A binder at this site on a bacterial DUF2147 domain-containing protein faces two kinds of chemistry at once. The strands display aliphatic and aromatic side chains interspersed with arginines, while a neighbouring loop is acidic, so greasy surface has to be covered without stranding charges. Every structure and binding outcome here comes from computational prediction, not from measurement.

The target sequence: MSVVATMPALGAGAGNIVGKWKTIDDETGEPKSIVAIYEQNGKYFGRVESLFRTPDQDQDPVCDQCAEDDPRRNQKVRGMEIIQNMAFTGERWEGGTILDPANGKIYKCEIWLENGDLKVRGYIFFLFRTQTWYQES

The starting nanobody, numbered sequentially rather than by an antibody scheme: QVQLVESGGGLVQAGGTLKLSCAASGSSSEIAPMAWYRQAPGKQRELVASIRQDGITDYADSVKGRFTISKDNAENTLYLRMNSLKPEDTAVYYCKAIAMRNWAPRFYWGQGTQVTVSS

Predicted structure:
């Protein structure tokens, strides 16, 4: 006799943003990076795993535009934790931030899944931009 | 790269109506907010009306109740319907857009369209 009373173990979006995601540069339309999203203590984080750089670009950039009090200032972008403290709220991951290491700006962040793609929205006040990141296989 | 092209300006008698258009090209679906500015001869460029991504509008006091800003998101076109025009509305009207690129705001201006209101 199988007695499976309930199976609410997985929400539609819980834990399924964990993995590697290919990001796209809004200006060029080309791949920009691979970001690994991981969970620690009920919060979600994202680390730049690798960068897609053309031969004429800096192959090992640092965040030299990060704020003076940001511990990521002058640290290598490869390996940097750019998504911090995202919390799942039942539909979306929110309450955390995303850093753009190219300009040193930190944005309030919302993340959700759409048809297997990762939607990543950054805010300054009421201005926002939603990027689509693609699952890296 | 976003390009903004205004049209619809011209000469009109006081009390008349004009509809300005600003076509945005080369943009993603998230070009917003957008706004209309104007600059009369010898004056500083001033905000006329704005519309946010969420559709919230705002107007300069001098045009409230006479001008209506709207946006067609499918065509990426901003409009300004100007009713009850006054000679004081004579100016070059400019379209402005703010687009986020890699979450950095970028500001774009059109070339302007002349509106002349005769008394």
């Amino acid at each position: 006799m199988s007695v499976v009373a309930t199976m609410p173990a997985l929400g539609a979006g819980a834990g399924n943003i964990v993995g590697k995601w290919k990001t796209i540069d809004d200006e060029t339309g080309e791949p920009k990076s691979i970001v690994a999203i991981y969970e620690q203590n009920g919060k979600y984080f994202g680390r730049v795993e690798s960068l897609f750089r053309t031969p004429d670009q800096d192959q090992d950039p640092v965040c030299d535009q990060c704020a003076e009090d940001d511990p990521r200032r002058n640290q290598k972008v490869r390996g940097m934790e750019i998504i911090q403290n995202m919390a799942f709220t039942g539909e979306r991951w929110e309450g955390g931030t995303i850093l753009d290491p190219a300009n040193g700006k930190i944005y309030k962040c919302e993340i959700w899944l759409e048809n297997g793609d990762l939607k990543v929205r950054g805010y300054i006040f009421f201005l926002f931009r939603t990027q689509t990141w693609y699952q890296e296989s | 790269q976003v390009q903004l092209v205004e049209s619809g300006g011209g000469l009109v008698q006081a009390g008349g109506t004009l509809k300005l258009s600003c076509a945005a090209s080369g943009s993603s679906s998230e070009i917003a907010p957008m706004a209309w500015y104007r600059q009369a001869p010898g004056k500083q460029r001033e905000l006329v009306a704005s519309i946010r991504q969420d559709g919230i509008t705002d107007y300069a006091d001098s045009v409230k109740g006479r001008f209506t800003i709207s946006k067609d998101n499918a065509e990426n076109t901003l409009y300004l319907r100007m009713n009850s025009l006054k000679p004081e509305d004579t100016a070059v009207y400019y379209c402005k857009a703010i687009a986020m690129r890699n979450w950095a705001p970028r500001f774009y201006w059109g070339q302007g369209t002349q509106v002349t209101v005769s008394s």

Round 1 changes the binder's E to L at position 30 in CDR1 and Q to N at position 53 in CDR2. The predicted binding call is a loss. E30 forms a salt bridge with target R129 and hydrogen bonds to target T130, while Q53 bonds to the backbone of target F128. The variant cannot be placed reliably, and neither mutation can be blamed alone.

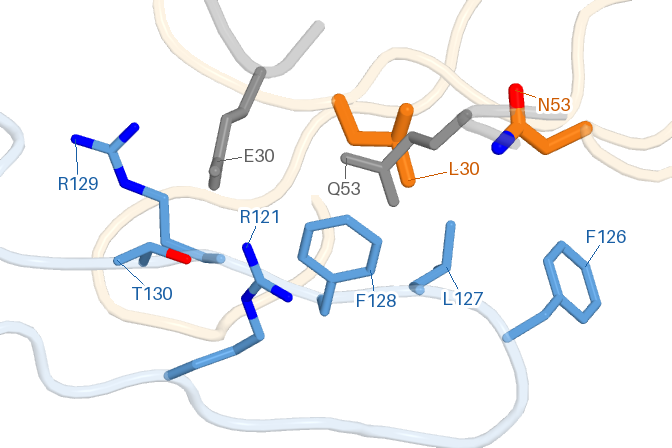
Mutations at binder positions 30 and 53 near target F128, R129 and T130, with old side chains gray, new ones orange and target residues blue. Throughout, dashed lines are the polar contacts of just the one model drawn; the description keeps to bonds found in a majority of the models.

Round 2 pairs S to I at position 28 with E to G at position 30, and together they are predicted to be neutral. Binder S28 only grazes target R129, but glycine removes E30's entire side chain. The glutamate may be dispensable, though the new pose is uncertain. The starting design remains the incumbent.

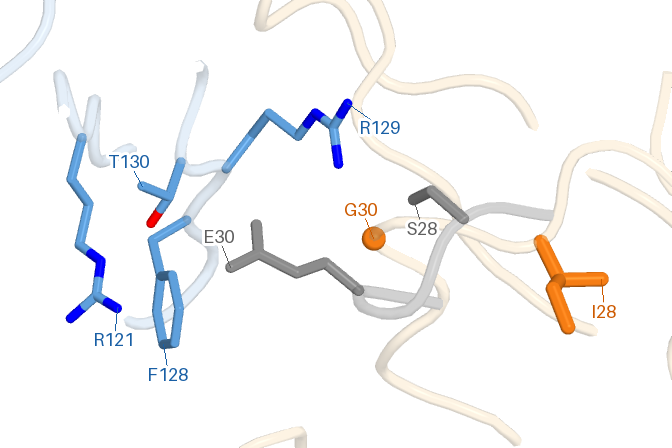
Mutations at binder positions 28 and 30 beside target R121, F128, R129 and T130.

Given R to K at position 52 and W to I at position 103 in round 3, the binder is expected to bind worse. Its R52 rests on target F126, and W103, in CDR3, lies against target I98, Y107, V120, G122, R129 and Q131. Isoleucine probably cannot cover that patch, but no dependable pose emerges and the lysine may contribute.

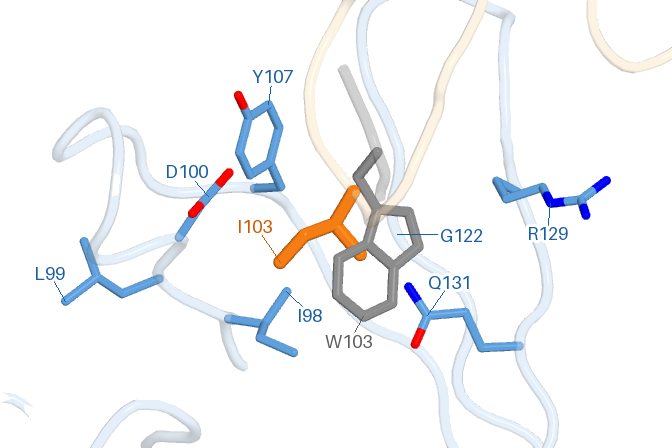
W to I at position 103 among target I98, Y107, G122, R129 and Q131.

In round 4, the computed verdict on I to V at position 98, in CDR3, is unchanged binding. The shorter side chain loses steady contact with target L127, which suggests that contact is worth little. The incumbent stays.

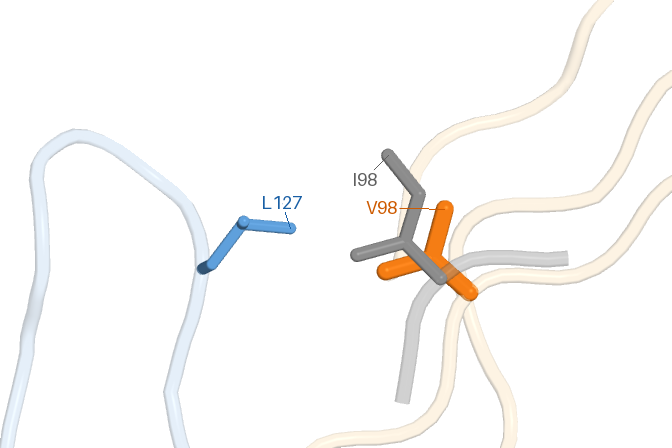
I to V at binder position 98 beside target L127.

For round 5, P to V at position 33 and R to I at position 106, the predicted call is no change. Binder P33 touches target L127, and R106 pairs with target E27. Isoleucine cannot keep that salt bridge, so it may be expendable, although the variant's placement is unresolved. Neither mutation is kept.

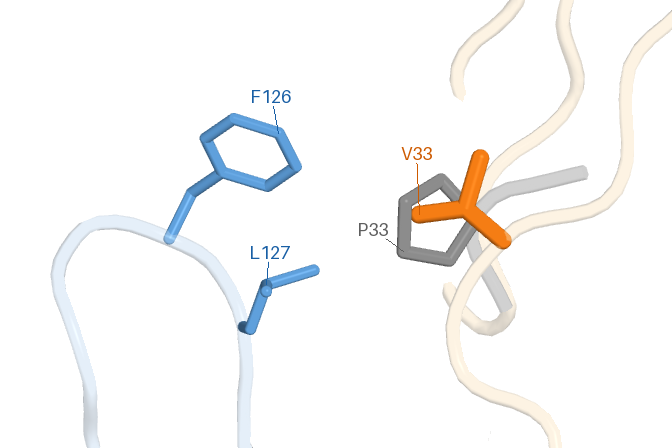
P to V at position 33 near target F126 and L127.

Applied alone in round 6, Q to N at position 53 is predicted to be neutral, and is set aside. Asparagine keeps the amide with less reach; whether it still meets target F128 is unclear. Round 1's loss therefore seems to involve the leucine or the combination.

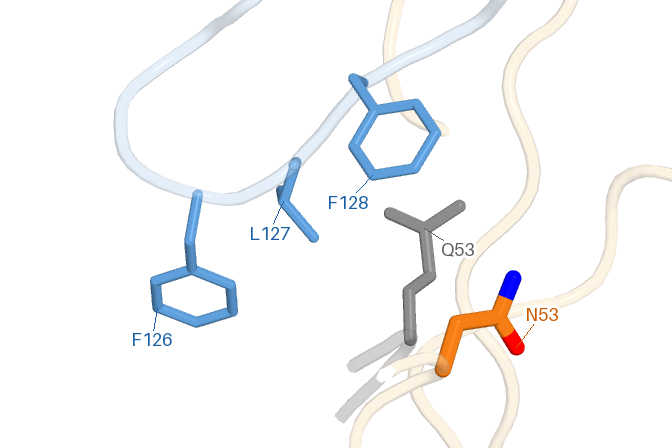
Q to N at position 53, overlaid on the earlier pose, with target F126, L127 and F128.

With E to V at position 30 and M to S at position 100 in round 7, the binder is expected to bind worse. M100, in CDR3, stretches across target I124, L127, F128 and R129. A small polar serine would plausibly leave that largely hydrophobic surface uncovered, but the second mutation and an uncertain pose cloud the attribution.

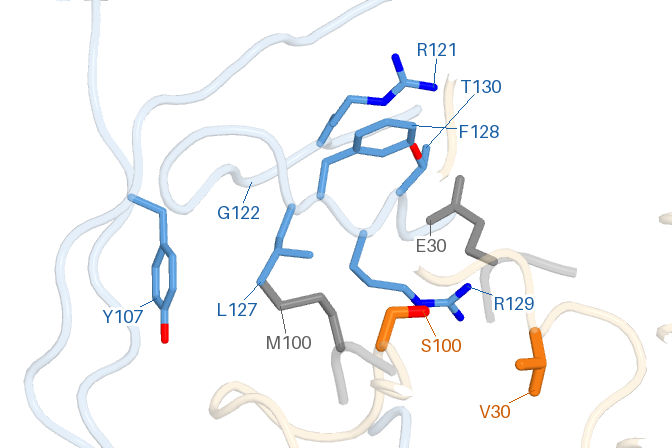
Mutations at binder positions 30 and 100, overlaid on the earlier pose, with target L127, F128, R129 and T130.

Round 8 brings R to P at position 101 and W to F at position 103, and the computed verdict is greatly improved binding. Proline touches target E27 as arginine did. Phenylalanine retains target I98, Y107, G122, R129 and Q131, giving up V120 and the hydrogen bonds to Y107 and R129, while binder P105 now meets target I124. Perhaps proline stiffens CDR3 and the smaller ring seats more easily, but the credit belongs to the pair, which enters the new incumbent.

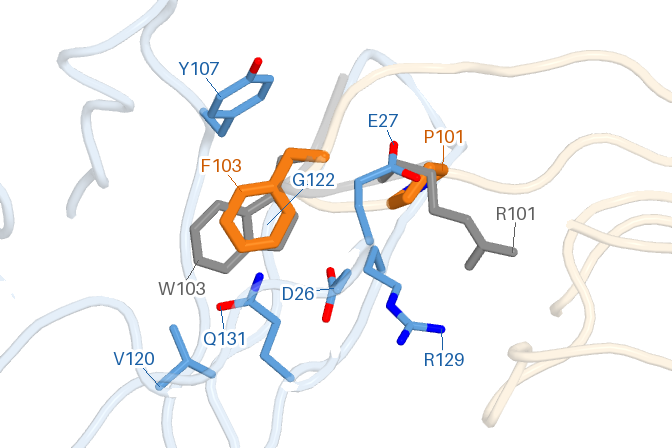
Mutations at binder positions 101 and 103 with target E27, Y107, G122, R129 and Q131.

For round 9, P to A at position 33 and I to V at position 98, the predicted call is a gain. Both new side chains merely brush target L127. Elsewhere, binder N102 gains a hydrogen bond to target Q131, while E30 loses its contacts with target R121, F128 and T130. The local contacts do not explain the gain, though the binder may have settled differently. Both mutations carry forward.

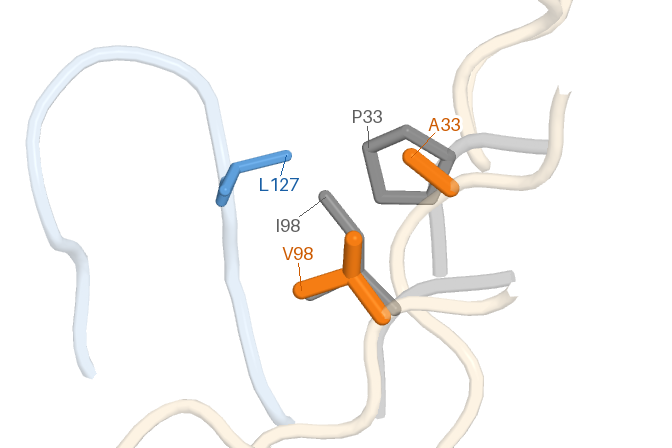
Mutations at binder positions 33 and 98 beside target L127.

Applied in round 10, A to L at position 32 and F to Q at position 103 are predicted to be strongly detrimental. A32, in CDR1, sits against target L127, where leucine may crowd, and glutamine replaces the ring on the strands with a polar amide. No reliable pose distinguishes these explanations.

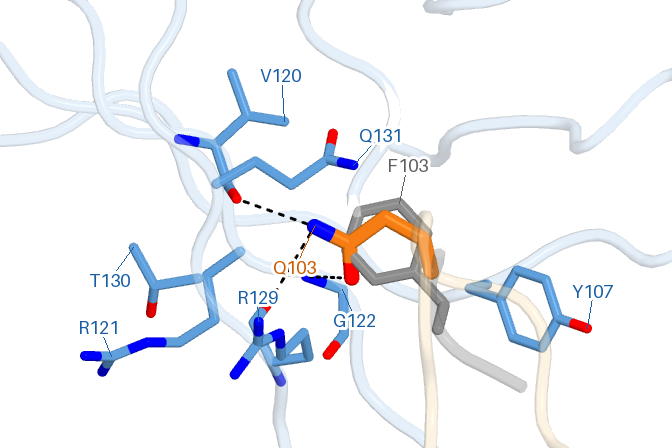
F to Q at position 103 near target Y107, G122, R129 and Q131.

Given A to I at position 32 and N to H at position 102 in round 11, the binder is expected to bind far worse. N102 hydrogen bonds to target D25, D26 and Q131, a network that a bulkier imidazole may not reproduce. Crowding at position 32 is again possible, and the pose is undetermined.

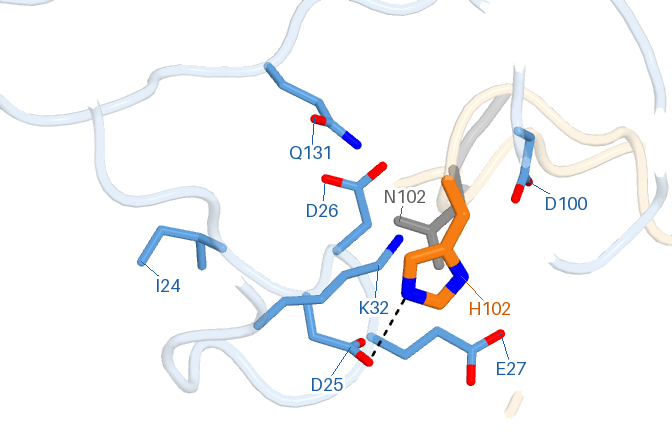
N to H at position 102 near target D25, D26 and Q131.

In round 12, the computed verdict on E to L at position 30 is improved binding. By now the glutamate holds only its salt bridge to target R129. Leucine instead lies against both R129 and D26 of the target, plausibly burying surface while removing a negative charge near the acidic loop. It joins the incumbent, and the contrast with round 1 suggests its value depends on the surrounding sequence.

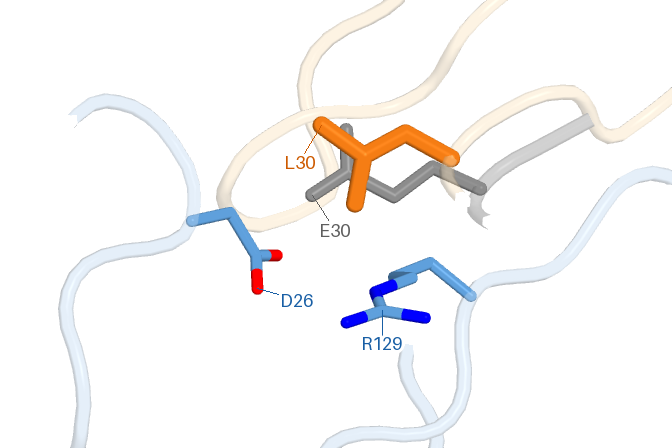
E to L at position 30 beside target D26 and R129.

For round 13, F to E at position 103, the predicted call is a large loss. The variant has no trustworthy pose, but this single mutation isolates the position. A carboxylate is costly to strip of water and presumably a poor substitute for a ring against target I98, Y107 and G122, even with R129 nearby.

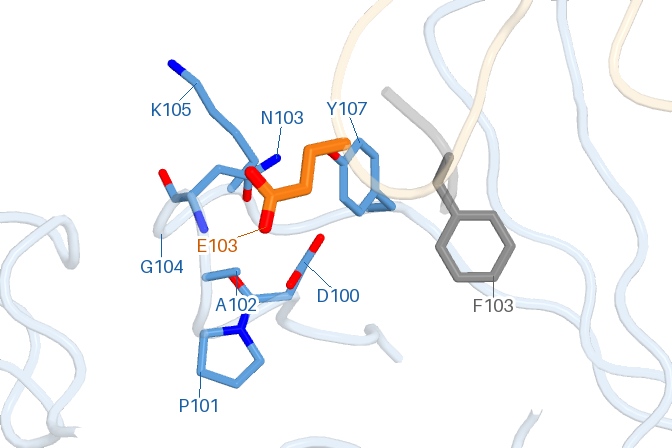
F to E at binder position 103, overlaid on the earlier pose, with target D100, N103 and Y107.

Applied in round 14, L to R at position 30 and F to E at position 103 are predicted to be severely detrimental. The glutamate alone could account for that. Arginine might also be repelled by target R129, where leucine sat, but its position and contribution are unknown.

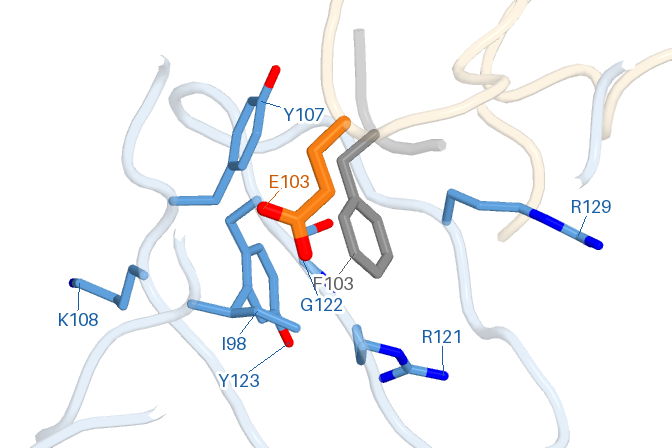
F to E at position 103, overlaid on the earlier pose, with target I98, Y107, G122 and R129.

With N to D at position 102 and R to H at position 106 in round 15, the binder is expected to bind far worse. Aspartate keeps hydrogen bonds to target D26 and Q131 and gains a salt bridge to target K32, but loses the bond to D25 and puts negative charge beside both target aspartates. Histidine drops the bridge to target E27. Since round 5 tolerated losing R106, repulsion looks the likelier cause, though that was a different background.

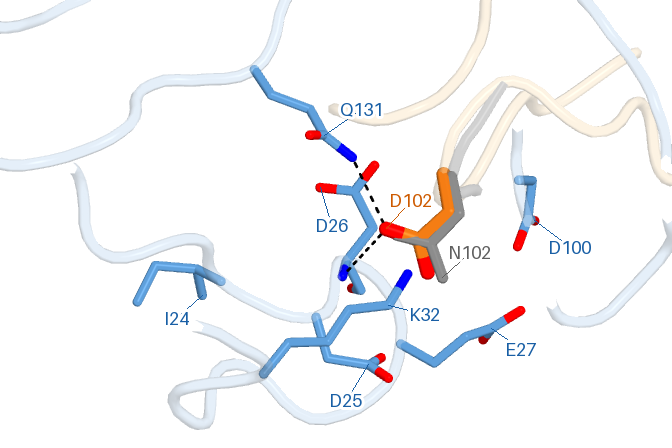
N to D at position 102 near target D25, D26, K32 and Q131.

The best design is the incumbent from round 12, predicted to bind far better than the start, with a confidently modelled interface. It carries L30, A33, V98, P101 and F103.

Its sequence: QVQLVESGGGLVQAGGTLKLSCAASGSSSLIAAMAWYRQAPGKQRELVASIRQDGITDYADSVKGRFTISKDNAENTLYLRMNSLKPEDTAVYYCKAVAMPNFAPRFYWGQGTQVTVSS

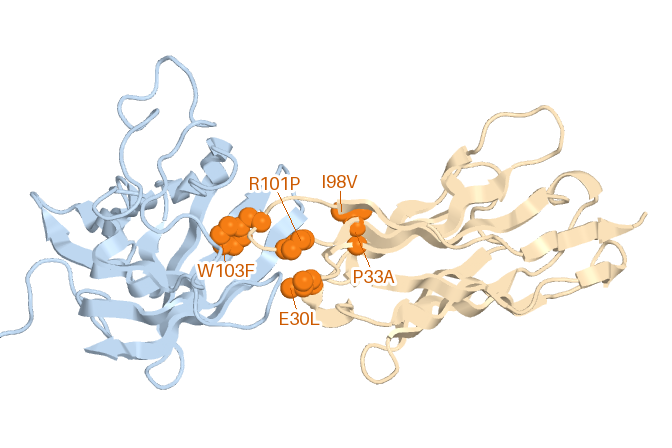
The final complex, with the target pale blue, the binder pale orange and side chains that differ from the start as orange spheres.

The predictions favor a binder whose CDR3 carries the interface: an aromatic ring at 103 on the strands, best as phenylalanine alongside P101; a neutral asparagine at 102 bonding to the acidic loop; and hydrophobic M100 and P105 around target I124. At the edges, they favor leucine at binder position 30 in this background and the A33 and V98 pair, with R52, Q53 and D54 covering target F126 and F128, and R106 pairing with target E27. They disfavor glutamate at binder position 103 most clearly. On the weaker evidence of paired mutations, they also argue against other nonaromatic residues there, aspartate or histidine at 102, serine at 100, and bulky replacements for A32.